# A minibinder for the SMI1-KNR4 cell-wall protein of Bacillaceae

Target sequence: MVYKEILKKIHDTPTDYKFDKLIDSVIDEDSMLDGIPQDYINFLKEVGYGSVSDGYFMFYGGLIEADEIYDANDNPEIKNILLFGDNFSGDAIGFQTTNNWSIVEIWHEDLSIIPRDEKSFRELAERIFLREL

Starting binder: RRERIRQRNQMMFEHQFSGMSREEIREYMEDFEALEEEYYSTTDEEEKNEILFALFRPPFSPEYGELLLEVAEEALERLR

The predicted pose of the binder on its target:
């Protein structure tokens, strides 16, 4: 298991970490994406989807195309971004598929795309669960 | 694909409403119902989008705004 410490936090503090499991057929759709980070697929399998408490962050039940939420006419570059979560206020985080699936933020005010420092999805997820985003 | 977006919106509204008092929910429902009535009575797409932006913070595509409205209606109905 990749996410033992995260799973322990969910188990120990379910009022703060509200997560549900996904069924395998849902995960299989994303697992077929060429280049998708394996630690993200492991997160979907082991942890699932849900929220870190107090509206801090929400993890989706799979990737969502950024142009299904935001209007690509305002920034066409979002068409290359697949989102895995947001801060409940429209600022989202996802993978920029055209740049080796590196982690980026989209800020809802102007759809600016801001690179994140984390080198892996696992590193970012661990920071989020520590509320250190 | 639409299921993922609906699931996301359900989590968002559940969080929003769970943090509100009964009075705050009542006021939100009154404002929501007024804007929803206006939304369905207008035929101009730009005006429809402006109403969705008043109910929900932009930026979002028009299609996503309609999904927000649908899920918000479902969430508020559960609170009646």

Nothing was measured in a lab: every structure was computed, and each effect was judged from the predicted interface.

## The binder's first helix

The first mutant was I5V, in helix 1, where the isoleucine lay against target I64 and E68. The change was predicted to be beneficial, and the mutant became the parent sequence. Valine kept only the I64 contact, so the contacts do not explain the gain.

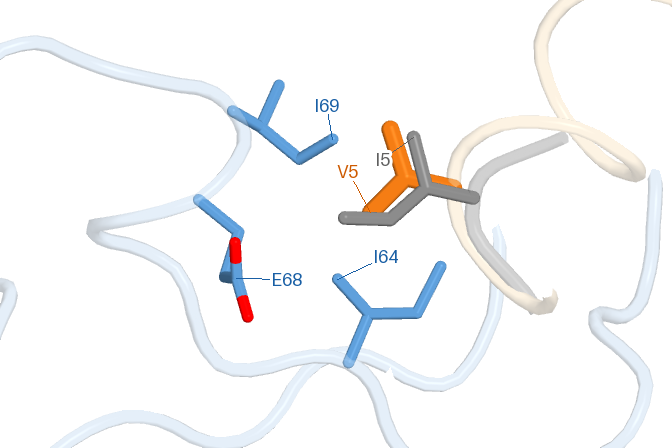
I5V near target I64, E68 and I69, with the old side chain gray, the new one orange and target residues blue. Dashes in these pictures mark polar contacts in a single prediction; the text follows the consensus of the predictions, so the two can differ.

R4E+H15I changed both ends of the helix's binding face. R4 formed salt bridges with target E29 and D30, touched G62 and I64, and hydrogen-bonded to the L63 backbone, while H15 rested on target D54, G55 and F88. Predicted binding was far weaker, and the parent was kept. The model could no longer place the binder reliably. A glutamate facing acidic residues would plausibly be repelled, though H15I may have contributed.

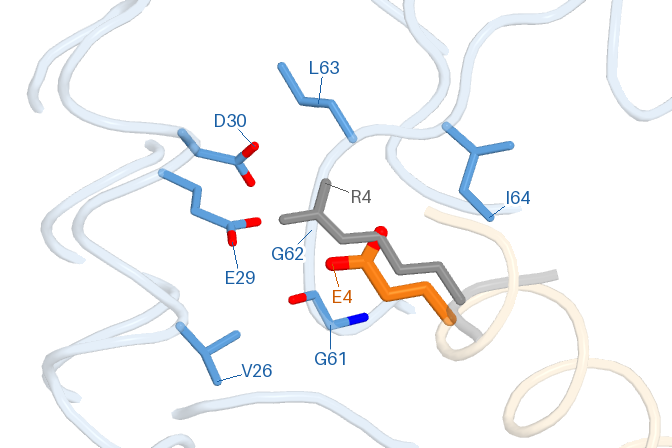
R4E with target E29, D30, L63 and I64.

R1H+R8Q replaced two arginines. R1, at the N-terminus, paired with target E29. R8 lay along target M58, Y60, I64 and I69 and formed a salt bridge with D86. The modelled interaction got weaker, and neither change was retained. The binder docked differently, with H1 hydrogen-bonding to target E65 and E68, and Q8 to the backbone of target G61 and G62. Losing the salt bridges may have loosened the original arrangement.

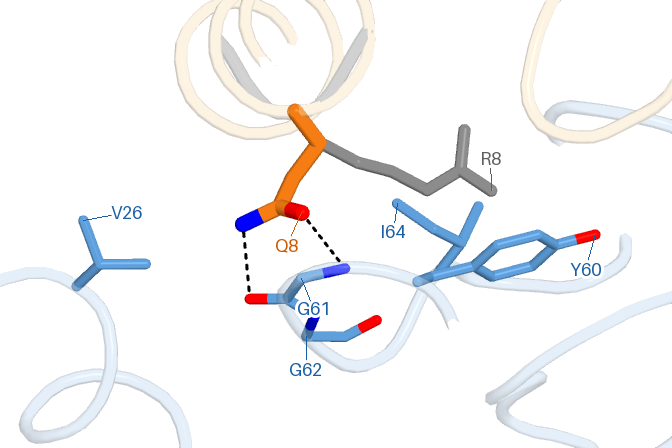
R8Q near target Y60, G61, G62 and I64, with the old binder superimposed on the new pose.

R8K altered only the partner of target D86. It was predicted to be neutral, so arginine stayed. Lysine gave up target M58 but kept the salt bridge and the contacts with Y60, I64 and I69, suggesting that either long, positive side chain could serve.

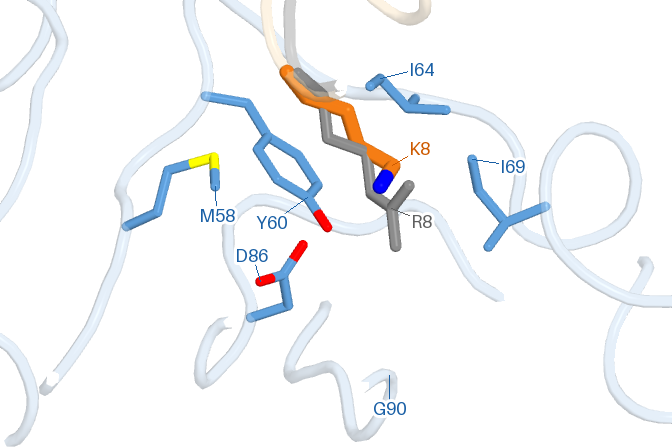
R8K with target M58, Y60, I64, I69 and D86.

R8M put an uncharged chain into the same site. Predicted binding was weaker, and the change was dropped. Methionine touched the same hydrophobic residues as arginine, but the salt bridge disappeared and the binder shifted. Beside the lysine result, this suggested that packing could not substitute for charge.

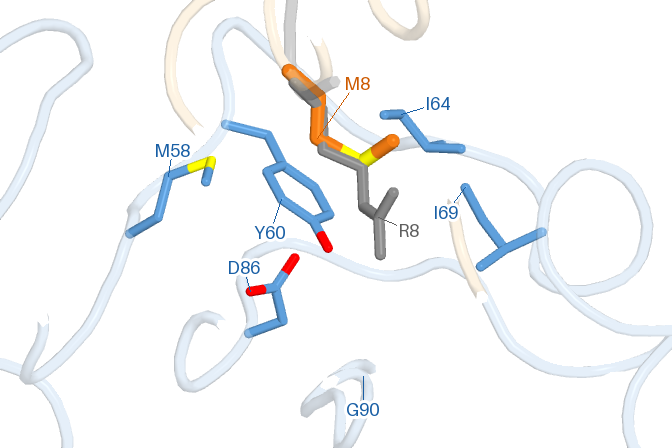
R8M among target M58, Y60, I64, I69 and D86.

## The binder loop and the flanking helices

N9W+S61A changed a helix 1 residue and a loop residue, neither of which touched the target consistently. The modelled interaction got stronger, making this the new parent sequence. W9 only grazed target I69, while A61 made a backbone-to-backbone hydrogen bond with it. The binder shifted, bringing its P59 onto target G90 and its M12 onto target M58, although R8 lost M58 and H15 lost G55. Better seating of the loop may explain the gain, but neither change was tested alone.

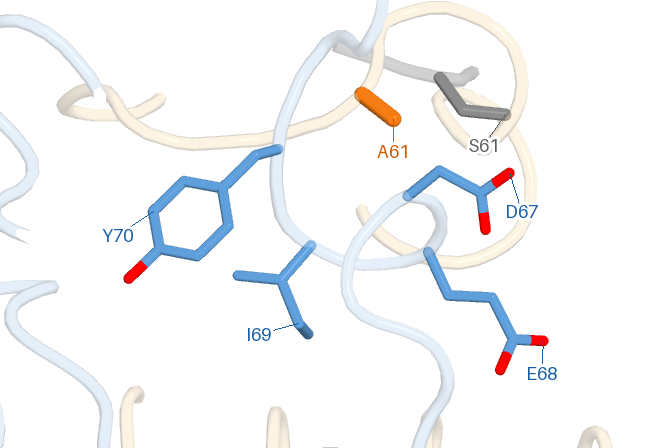
S61A beside target E68, I69 and Y70, with the old binder superimposed on the new pose.

In N49R+F60L, binder N49 in helix 3 had no lasting target contact, whereas the backbone of binder F60 hydrogen-bonded to that of target I69. The pair was predicted to be strongly deleterious and was discarded. R49 gained a salt bridge with target D71, but L60 lost the backbone bond and merely brushed target I69, Y70 and D71. Phenylalanine may have held the loop in a shape that allowed that bond.

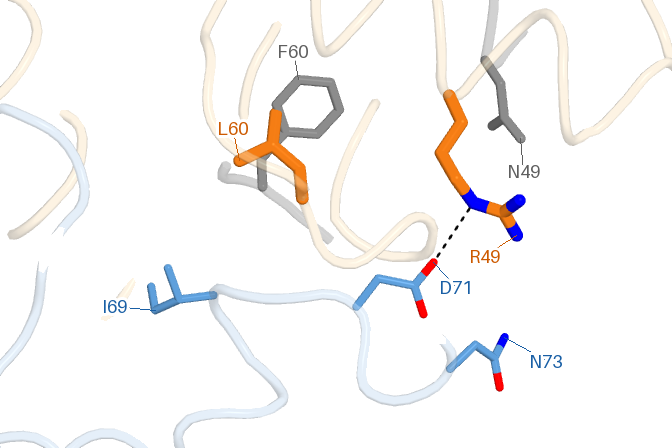
F60L and N49R with target I69, D71 and N73.

M11I+H15Y returned to helix 1, where M11 sat on target Y49 and M58, and H15 on target F88. Predicted binding was essentially unchanged, so the parent stood. I11 additionally reached target F88, and Y15 spread over D54, G55 and F88. This patch seemed to tolerate other side chains without rewarding the extra contact.

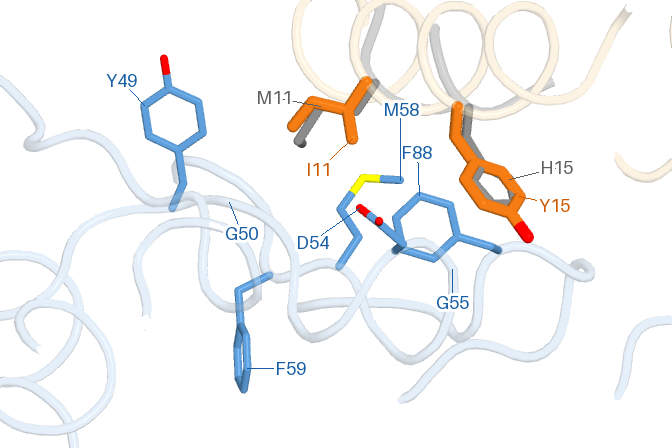
M11I and H15Y against target Y49, D54, G55, M58 and F88.

W9N+P59I restored asparagine where W9 skimmed target I69, and replaced the loop proline lying on target Y70, G90 and H108. The modelled interaction got much weaker, and the mutant was set aside. N9 made no regular contact, I59 traded target G90 for L111, and binder M12 lost target M58 and F88. Proline's rigid ring may have organized the loop, but the loss of tryptophan could also have mattered.

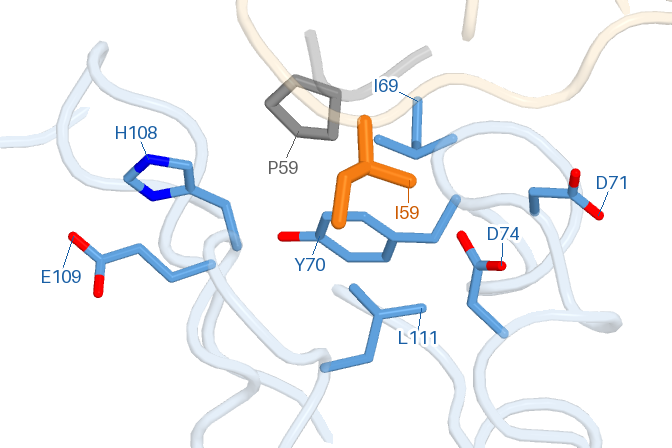
P59I near target Y70, H108 and L111.

H15N+F60L replaced the histidine on target F88 and the phenylalanine whose backbone bonded to target I69. Predicted binding fell sharply, and the parent remained. N15 kept F88 and added a hydrogen bond to the target G55 backbone, while L60 again lost its bond to I69. That recurring loss made F60L the likelier cause.

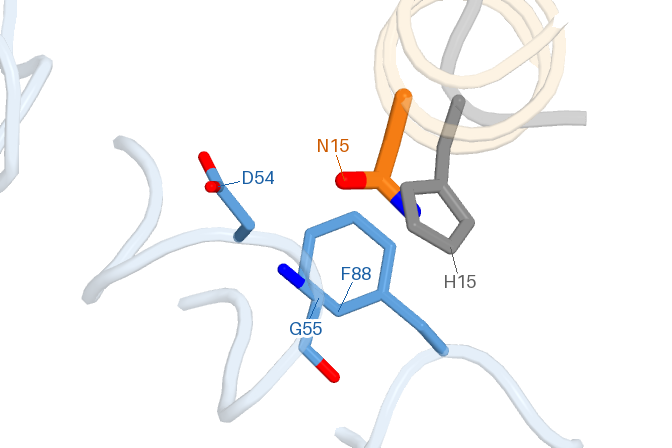
H15N with target D54, G55 and F88.

## Around target E68, D71 and D86

Y64N shortened a loop residue that lay against target E68 and hydrogen-bonded to it. The change was predicted to be neutral and was not adopted. Asparagine hydrogen-bonded to E68, including its backbone, so polar contact apparently sufficed without the aromatic ring.

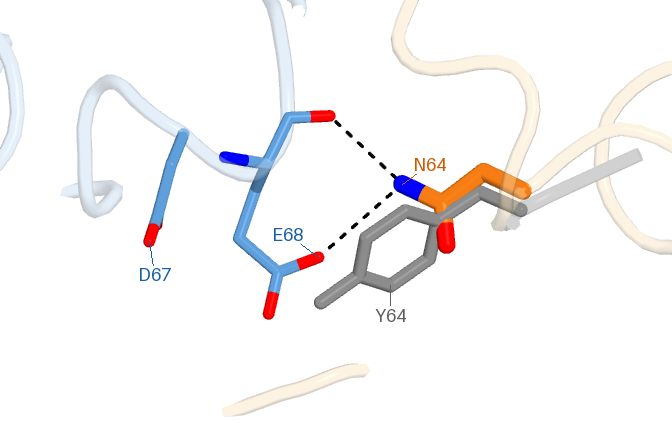
Y64N beside target D67 and E68.

R8V placed a short, branched residue where arginine reached target Y60, I64, I69 and D86. It was predicted to be highly deleterious, and R8 stayed. Valine touched only Y60, and binder Q7 lost its hydrogen bond to the target G61 backbone. Lacking both reach and charge probably explains why valine fared so poorly.

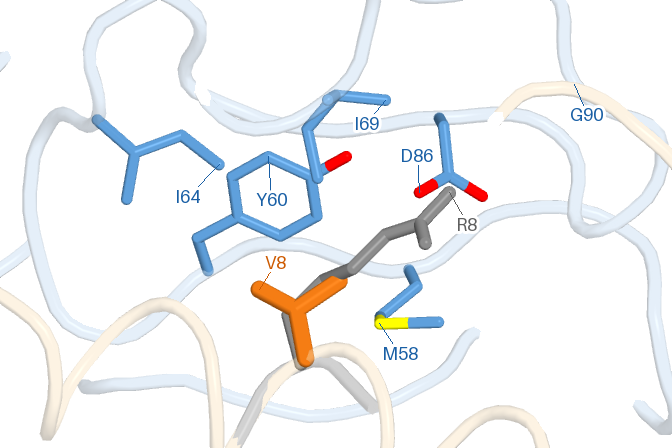
R8V with target Y60, I64, I69 and D86.

N49R was next made alone, at the helix 3 position with no stable target contact. The modelled interaction was about as strong as before, so the parent was unchanged. The salt bridge with target D71 formed again, evidently adding little. This pointed to F60L as the damaging change in N49R+F60L.

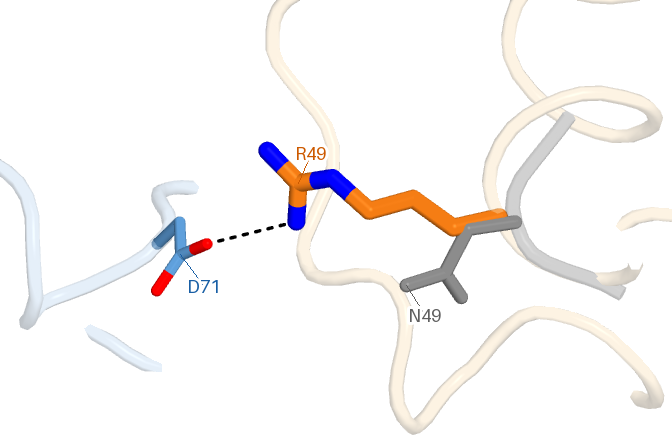
N49R and target D71.

P59V+Y64R changed the proline on target Y70, G90 and H108 and the tyrosine on target E68. Predicted binding was much weaker, and both changes were discarded. R64 formed a salt bridge with E68, but V59, like I59, lost G90. Both results fit a need for proline, although neither isolated it.

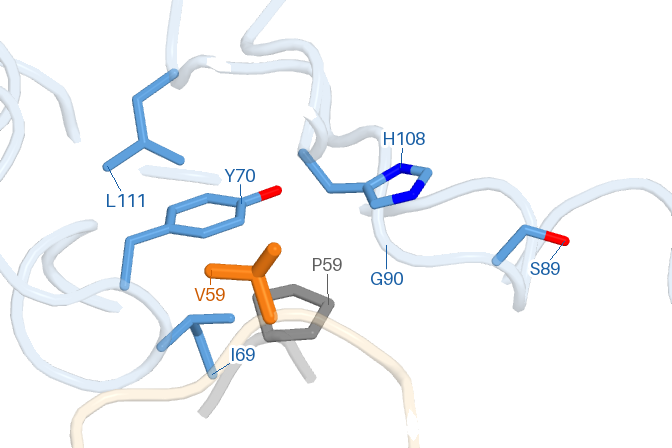
P59V near target Y70, G90 and H108.

## The N-terminus and helix 1

R1S+M12S trimmed two long side chains. R1 by now only brushed target E29 and D30, while M12 rested on target M58 and F88. The pair was predicted to be beneficial and became the parent sequence. The S1 backbone hydrogen-bonded to target E68, and S12 hardly reached M58 or F88. Binder R8 regained target M58 and H15 hydrogen-bonded to target D54, while a few other helix contacts lapsed. Less bulk may have let the helix settle, but the credit cannot be assigned to either change.

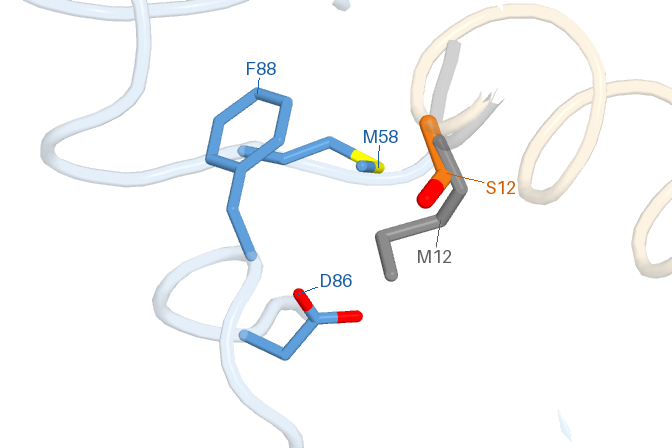
M12S with target M58, D86 and F88.

R8V+F60L was made on this parent, in which R8 contacted target M58, Y60, I64 and D86, and F60 still bonded to the target I69 backbone. The modelled interaction weakened greatly, and the mutant was dropped. V8 kept only Y60 and I64, and L60 lost the backbone bond. New packing by binder V5 and W9 on target I69 apparently could not compensate.

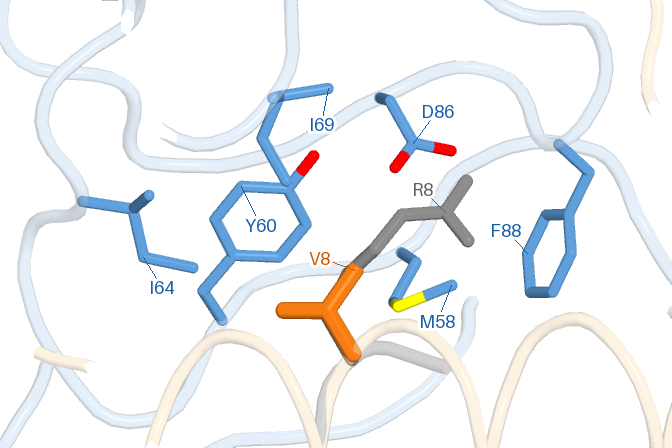
R8V among target M58, Y60, I64 and D86.

Q7D replaced the helix 1 glutamine that lay on target Y49 and hydrogen-bonded to the target G61 backbone. It was predicted to be severely deleterious, so Q7 was retained. The binder took a different pose, with D7 making no consistent contact. Aspartate is shorter and lacks glutamine's amide donor, and its charge probably suited this acidic surface poorly.

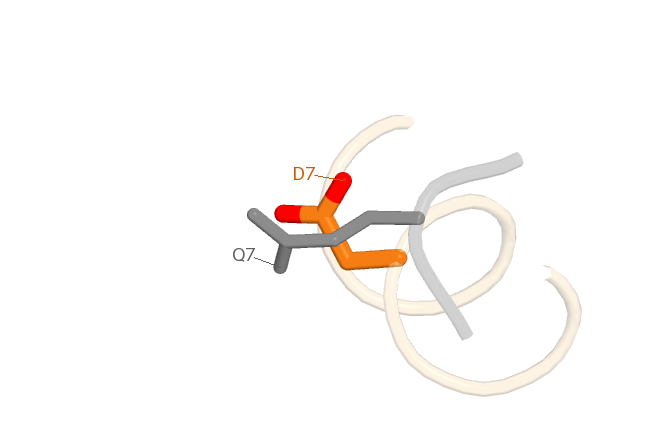
Q7D with the old binder superimposed on the new pose, and no target residue near enough to be drawn.

## The resulting interface

The best design carried R1S+I5V+N9W+M12S+S61A. Its interface was modelled with confidence, and its predicted binding was far stronger than that of the starting binder.

Final binder: SRERVRQRWQMSFEHQFSGMSREEIREYMEDFEALEEEYYSTTDEEEKNEILFALFRPPFAPEYGELLLEVAEEALERLR

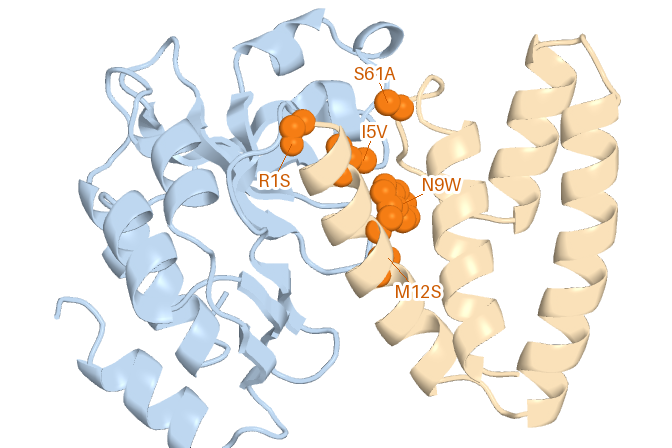
The whole final complex, with the target pale blue, the binder pale orange and side chains that differ from the start as orange spheres.

The predictions favored an interface carried by helix 1 and a loop. The clearest needs were a long, positive side chain at binder position 8, arginine or lysine, to reach target D86, and glutamine rather than aspartate at 7, against target Y49 and G61. Arginine at binder position 4, facing target E29 and D30, also appeared important, although it was only changed in a pair. Binder positions 11 and 15 tolerated isoleucine and tyrosine together, while valine was favored at 5, and serines at 1 and 12 as a pair.

In the binder loop, the predictions favored P59 against target Y70, G90 and H108, followed by F60 and A61, whose backbones bonded to target I69, with A61 introduced alongside W9. Binder position 64 accepted tyrosine or asparagine as a hydrogen-bonding partner for target E68. The changes to avoid were acidic residues at binder positions 4 and 7, uncharged ones at 8, and aliphatic replacements of P59 or F60. An added salt bridge to target D71 brought no predicted gain.